# Editing a minibinder against Immunity protein 26

Our target is Immunity protein 26 from Comamonadaceae: MVDLMKAPQEALQAILGRSNKPKYATPLFQLRDIPSVMRSRLGWPVAAALMERWFNGAAYQMTPEVKGSVEGQRLSQLPSAQLDETTISMGWALGFARVQAAMDRLRTNWASPAGIAQLRDQVERHNKGRQQQCWRFGDLTLPAKILDKTCQVNYLVFGRMSDPMDDFYGAMGEAQLKVAVTGIVTPLGSGKAMVEIDELGFYLRDSYDFNDGKSFISQPLGCWGFNGMECGILTHLTVPIEDVVADDSPESVQSHKYLVQNQDFRRWREKNNRGGDFMVVSDVHRIKLPFPQKFSW

Our starting binder has 73 residues: GEIILDKHTIENDKGEIFIFIYTRYDDDGKERLKLRVIKIDKDNRVYIYPYDDDDDDFETLLNLMYFFKKNSQ

The two are predicted to dock like this:
């Protein structure tokens, strides 16, 4: 009649209800179980904390326009719900060799032509009313979100798909390391100045989101289950729940891993009206230079 | 080992999911058929109901699977 499926579905329930077949009641792996697996199986507490924040947040999707705006706009203007300032730290990050290497590269090379141009722009922007006395540019005791708009001068992007699978990989993936500076400005008249940079401040900045940009193919995030995670998308590692046929046991269901992609998080957000994208910044790691670096214009 | 011949998933009005998995395998030189119905209830618990090709309800469940599949398209 109008609902042709009702009687067949009732027949199905009746057959299953009278069945004396073995049946197993076991939890099905859920997307929100991933942080627990990160902690208990992988030792990824920071990655887990970031993902938990996403699950607990009000539903929010950070668009490409907003991400581009934040690159050109101030982090300090973001609502607190959209900015994590506490979950990652430079102390934790510097425990990873590739972060140390990135910091060494940026420390050595920050004063590129682009870095010097940005320094000049930042100094000139803050120069009003100070044309007759030496003054200190930059305050590295302030939070990274303030430094990002006031004295940040250069950055680099690091992190590869082939990096070791560790907490930093799970938390950040490809990450942006930024450098801010402080030093003494000596005005020389006629818009000219000498600047002596004596300290650097390093911080991490990233977005935490599950967007695929302009790609219509969702990015894979690994195969996950209660027993851990496996890298890559291989046919023998991609097991939808309906392919749990190797044996009829709770152990088989518990041991299966499921392909997880960015789109699974977006679908979860839509279904649950939860899951909020956010920007992530670290604290500031300060390094005093043994000799000031001098610049003039 | 075990080869999937067909599969189909339905959801009822209570939000419970039923996954039919129809397979064949070799049992000591004999080809056998198997049908699993996997129920996922509203609390995300998984129940597995395996039916061998000599079980009384096997043919009825297989016919239900293909009925649901035909009427889902």

Let's begin with the site. A target helix presents hydrophobic Leu12, Ile15 and Leu16, with Arg18 nearby. A target strand, Lys23 to Pro27, offers backbone pairing, and an acidic stretch runs from target Glu242 to Asp248. The binder meets these with four strands and a helix.

The structures and outcomes are all computed, and none is confirmed by experiment. We compare each mutant with the incumbent, the best design so far. Residues are the binder's unless I assign them to the target.

## Glutamate in place of Lys14, valine in place of Ile48

Lys14 sits in a loop without a steady partner, while Ile48, on the fourth strand, rests against target Tyr24. The pair is predicted to be damaging. Val48 makes a backbone hydrogen bond with target Lys23, but Phe18 and Phe20 lose hydrophobic contacts with the target helix, which may outweigh that gain.

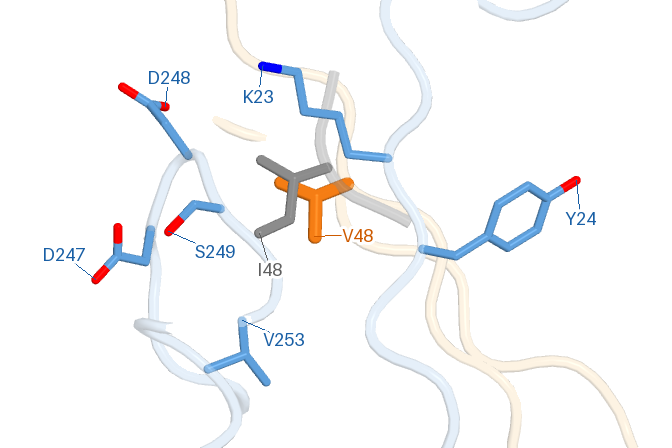
Valine (new, orange) in place of Ile48 (old, gray), near target Lys23 and Tyr24 (blue). Throughout, dashed lines are the polar contacts of just the one model drawn; the description keeps to bonds found in a majority of the models.

## Proline in place of Tyr51, tryptophan in place of Asp55

Tyr51, on the fourth strand, touches target Leu16 and Lys21 and hydrogen-bonds to target Ser19. Loop residue Asp55 forms a salt bridge with target Lys21. This mutant is predicted to be severely damaging, and no reliable binding arrangement emerges. Losing both the ring and the charge could explain that.

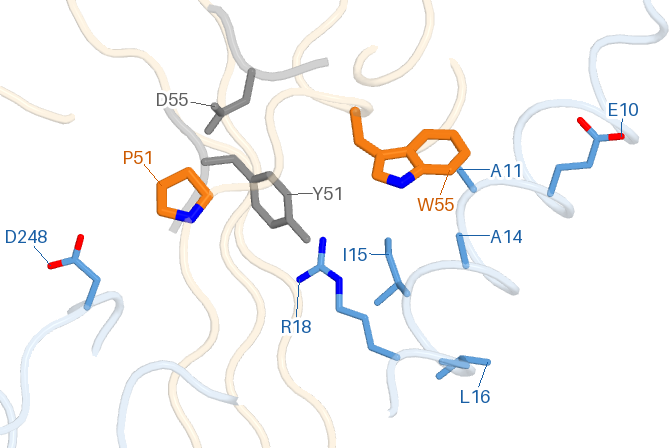
Proline in place of Tyr51 and tryptophan in place of Asp55, with target Ile15, Leu16 and Arg18.

## Tyrosine in place of Lys7, arginine in place of Glu11, phenylalanine in place of Arg36

On the first strand, Lys7 pairs with target Glu242 and Glu11 grazes target Gln9. Arg36, on the third, engages target Asp248 and the backbone of target Val245. Together the edits are predicted to be highly damaging. The binder's placement becomes uncertain, plausibly because two salt bridges to the acidic stretch disappear.

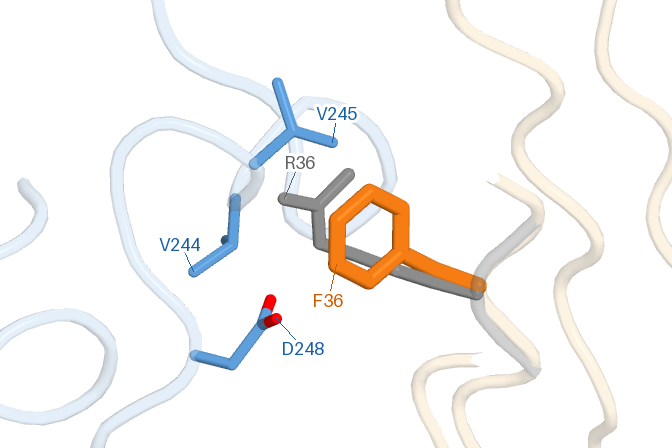
Phenylalanine in place of Arg36, overlaid on the incumbent's pose beside target Val245 and Asp248.

## Serine in place of Lys34, proline in place of Tyr47

Third-strand Lys34 pairs with target Asp248, and fourth-strand Tyr47 lies against target Ala25. These edits are predicted to be damaging, leaving no dependable complex to inspect. Proline lacks a backbone amide hydrogen and may distort the strand, while serine cannot keep the salt bridge.

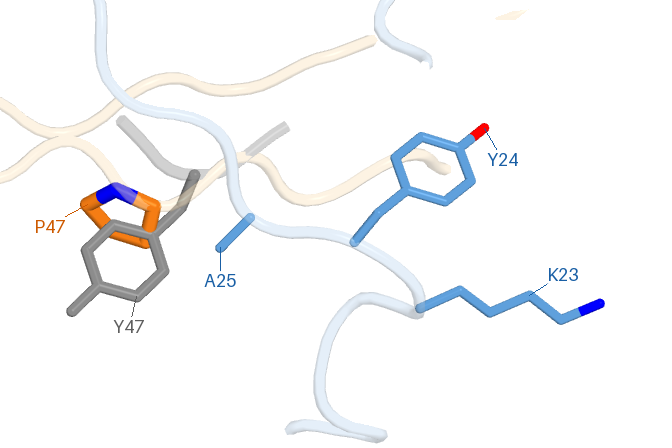
Proline in place of Tyr47, with target Lys23, Tyr24 and Ala25.

## Alanine in place of Phe18, isoleucine in place of Phe20, alanine in place of Asn44

Both second-strand phenylalanines touch target Leu12, and Phe18 also reaches target Gln13 and Leu16. Fourth-strand Asn44 contacts target Gln30 and bonds, backbone to backbone, with target Leu28. The combination is predicted to be damaging. Ala44 preserves those contacts, but Ala18 and Ile20 hardly reach the target, so lost aromatic packing seems the likelier cause.

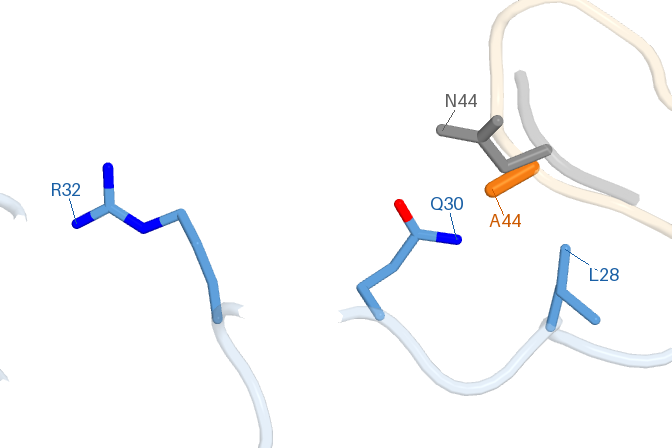
Alanine in place of Asn44, near target Leu28 and Gln30.

## Glutamine in place of Asn12, methionine in place of Phe18

First-strand Asn12 brushes target Gln9 and Gln13, and Phe18 leans on that same helix. Changing both is predicted to be damaging. Gln12 hydrogen-bonds to target Gln13, but Met18 shifts to target Val244 and Lys34 loses its salt bridge. The new bond apparently fails to compensate.

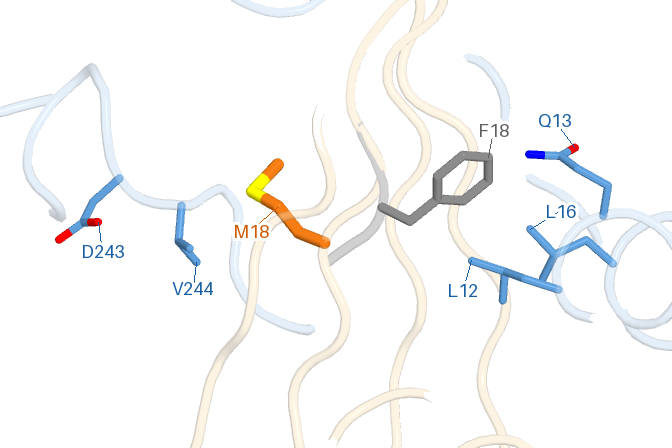
Methionine in place of Phe18, with target Leu12, Leu16 and Val244.

## Leucine in place of Arg36, phenylalanine in place of Tyr51

Recall that Arg36 engages target Val245 and Asp248, while Tyr51 hydrogen-bonds to target Ser19. We get a mutant predicted to be strongly damaging, with no trustworthy placement. Both edits remove polar groups, and either loss could be responsible.

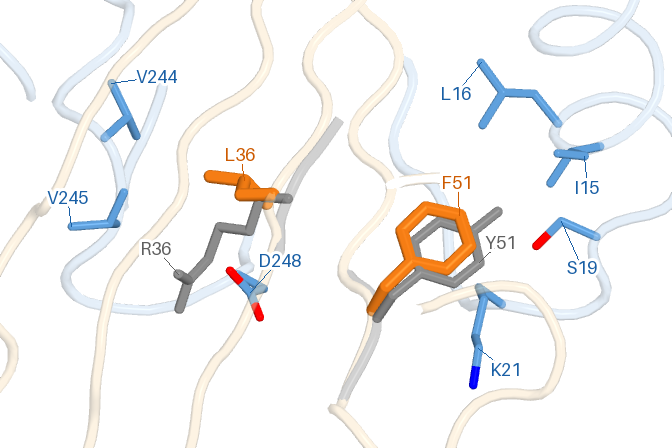
Leucine in place of Arg36 and phenylalanine in place of Tyr51, overlaid on the incumbent's pose with target Ser19 and Asp248.

## Arginine in place of Lys30, valine in place of Ile48, valine in place of Pro50

Third-strand Lys30 has no regular partner. Along the fourth strand, Ile48 touches target Tyr24 and Pro50 touches target Asp248. This set is predicted to be advantageous, and all three edits carry forward.

Val48 now makes backbone hydrogen bonds with target Lys23 and Tyr24, Val50 meets target Lys23, and Arg30 remains unengaged. Since Val48 also appears in a losing mutant, context seems to matter. Perhaps removing proline lets the strands pair more fully, though no edit is isolated.

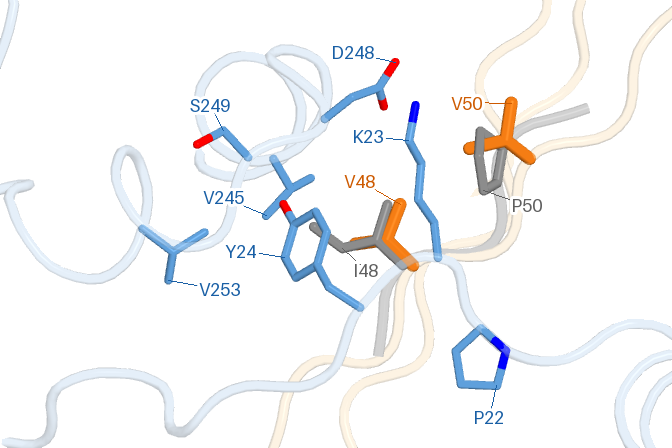
Valine in place of both Ile48 and Pro50, beside target Lys23 and Tyr24.

## Valine in place of Asn44, lysine in place of Val48, serine in place of Asn71

Asn44 bonds with target Leu28 and Gln30, Val48 pairs with the target strand, and helical Asn71 touches target Met5. Replacing them is predicted to be damaging. Lys48 finds the backbone of target Val245 and Asp247, but positions 44 and 48 lose their strand-pairing bonds and Ser71 loses contact. Weaker pairing probably contributes.

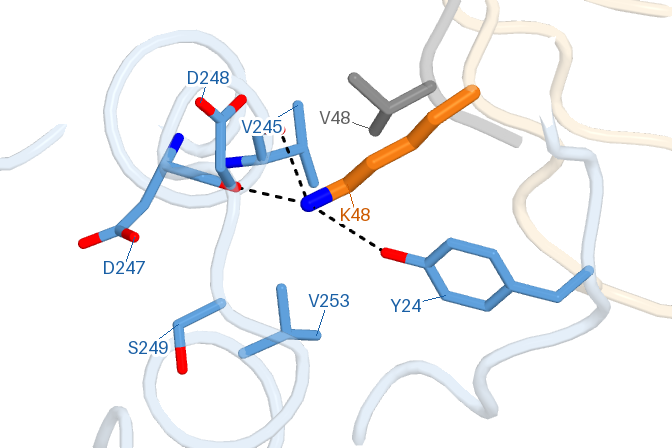
Lysine in place of Val48, with target Tyr24, Val245 and Asp247.

## Threonine in place of Lys7, lysine in place of Glu16, alanine in place of Val48

Lys7 pairs with target Glu242, second-strand Glu16 hydrogen-bonds to target Gln13, and Val48 sits against target Tyr24. The result is predicted to be very damaging. With the binder's position unresolved, I can only suggest that lost polar contacts and reduced packing add up.

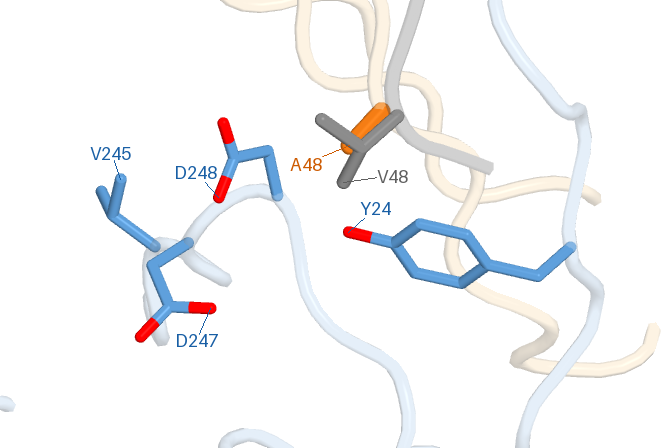
Alanine in place of Val48, with target Tyr24 and Val245.

## Lysine in place of Arg36, methionine in place of Val46

In the incumbent, Arg36 engages target Ala246 and Asp248. Fourth-strand Val46 touches target Leu28 and shares a backbone bond with target Thr26. These edits are predicted to be tolerated, changing little, so the incumbent stays. Lys36 only skims target Ala246, while Met46 keeps valine's contacts and adds packing against target Thr26 and Val253. Gain and loss may cancel.

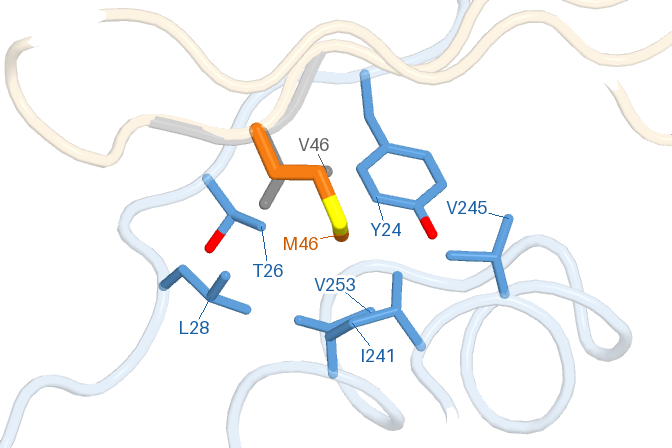
Methionine in place of Val46, near target Thr26, Leu28 and Val253.

## Histidine in place of Val46, leucine in place of Phe68

Val46 rests on target Leu28, and Phe68, on the binder's helix, covers target Met5, Pro8 and Gln9. The pair is predicted to be severely damaging, with no convincing complex. Histidine may be too polar for its surroundings, or leucine too small to replace the ring.

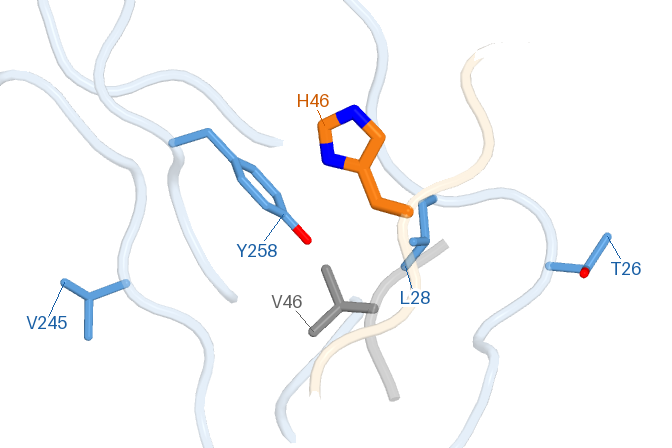
Histidine in place of Val46, with target Thr26 and Leu28.

## Glutamate in place of Lys14, glutamate in place of Thr60

Lys14 still lacks a steady partner, and helical Thr60 touches target Ile15. This mutant is predicted to be advantageous and becomes the incumbent.

Glu60 keeps that contact and adds a salt bridge to target Arg18, while Glu14 merely grazes target Gln13. The bridge is an appealing explanation, but the edits come together and other contacts shift too, with Lys7 reaching target Asp243.

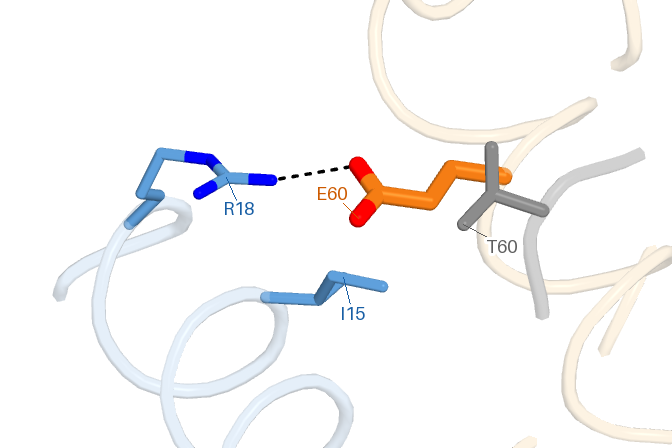
Glutamate in place of Thr60, beside target Ile15 and Arg18.

## Asparagine in place of Lys34, leucine in place of Asn44, phenylalanine in place of Glu60

Lys34 now just brushes target Asp247. Asn44 meets target Leu28 and Gln30, and Glu60 meets target Ile15 and Arg18. Here the edits are predicted to be strongly damaging. Asn34 has no steady contact, and Leu44 retains asparagine's partners. Phe60 lies against target Ala11 and Ile15 but gives up the salt bridge, a likely part of the cost.

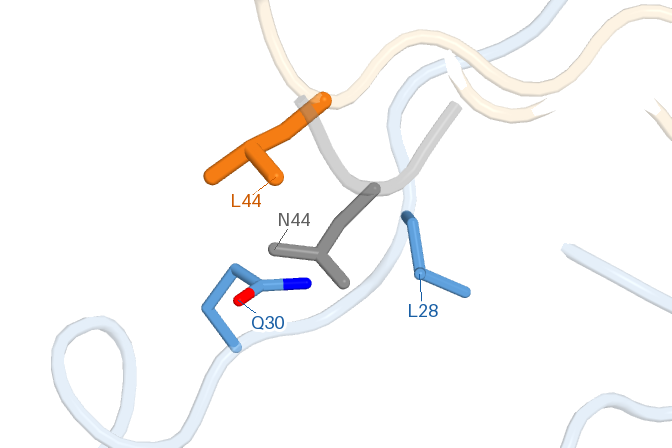
Leucine in place of Asn44, near target Leu28 and Gln30.

## Phenylalanine in place of Tyr47, phenylalanine in place of Val48

Tyr47 touches target Pro22 and Ala25, while Val48 pairs with the target strand and contacts target Val245. The combination is predicted to be highly damaging. Phe47 keeps only target Ala25. Phe48 touches target Tyr24 and Asp248 but loses its backbone bonds, and the binder's Tyr22 and Arg24 lose contacts with target Asp247. The bulkier ring may wedge the strands apart.

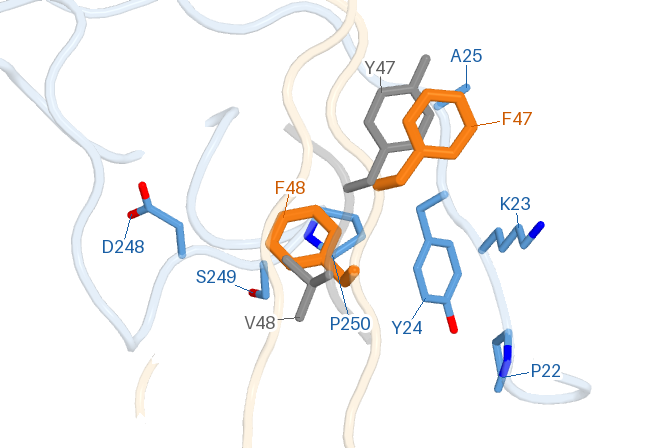
Phenylalanine in place of both Tyr47 and Val48, with target Pro22, Tyr24, Ala25 and Asp248.

## What this target wants

The overall best design carries Glu14, Arg30, Val48, Val50 and Glu60, a combination predicted to be strongly advantageous over the start: GEIILDKHTIENDEGEIFIFIYTRYDDDGRERLKLRVIKIDKDNRVYVYVYDDDDDDFEELLNLMYFFKKNSQ

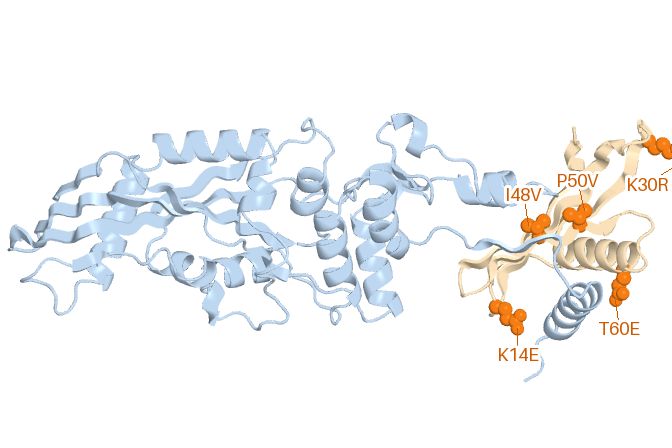
The final complex, with target pale blue, binder pale orange and side chains that differ from the start as orange spheres.

Because the edits come in groups, our lessons are inferences. The predictions favor a fourth strand that pairs with the target through positions 44, 46 and 48. They favor valine at 48 and 50 together, and a hydrophobic side chain at 46.

Against the target helix, they favor keeping Tyr51 and Phe68, within a hydrophobic surface that includes Leu61, Leu64 and Phe67. Glutamate at 60 joins Asp57 opposite target Arg18. Facing the acidic stretch, they favor positive side chains at 7 and 36. Phe18 and Phe20 also seem worth keeping, although they end up against target Glu242.

The predictions discourage proline in the fourth strand, histidine at 46, a tiny, charged or bulky residue at 48, and trading salt bridges for hydrophobic bulk.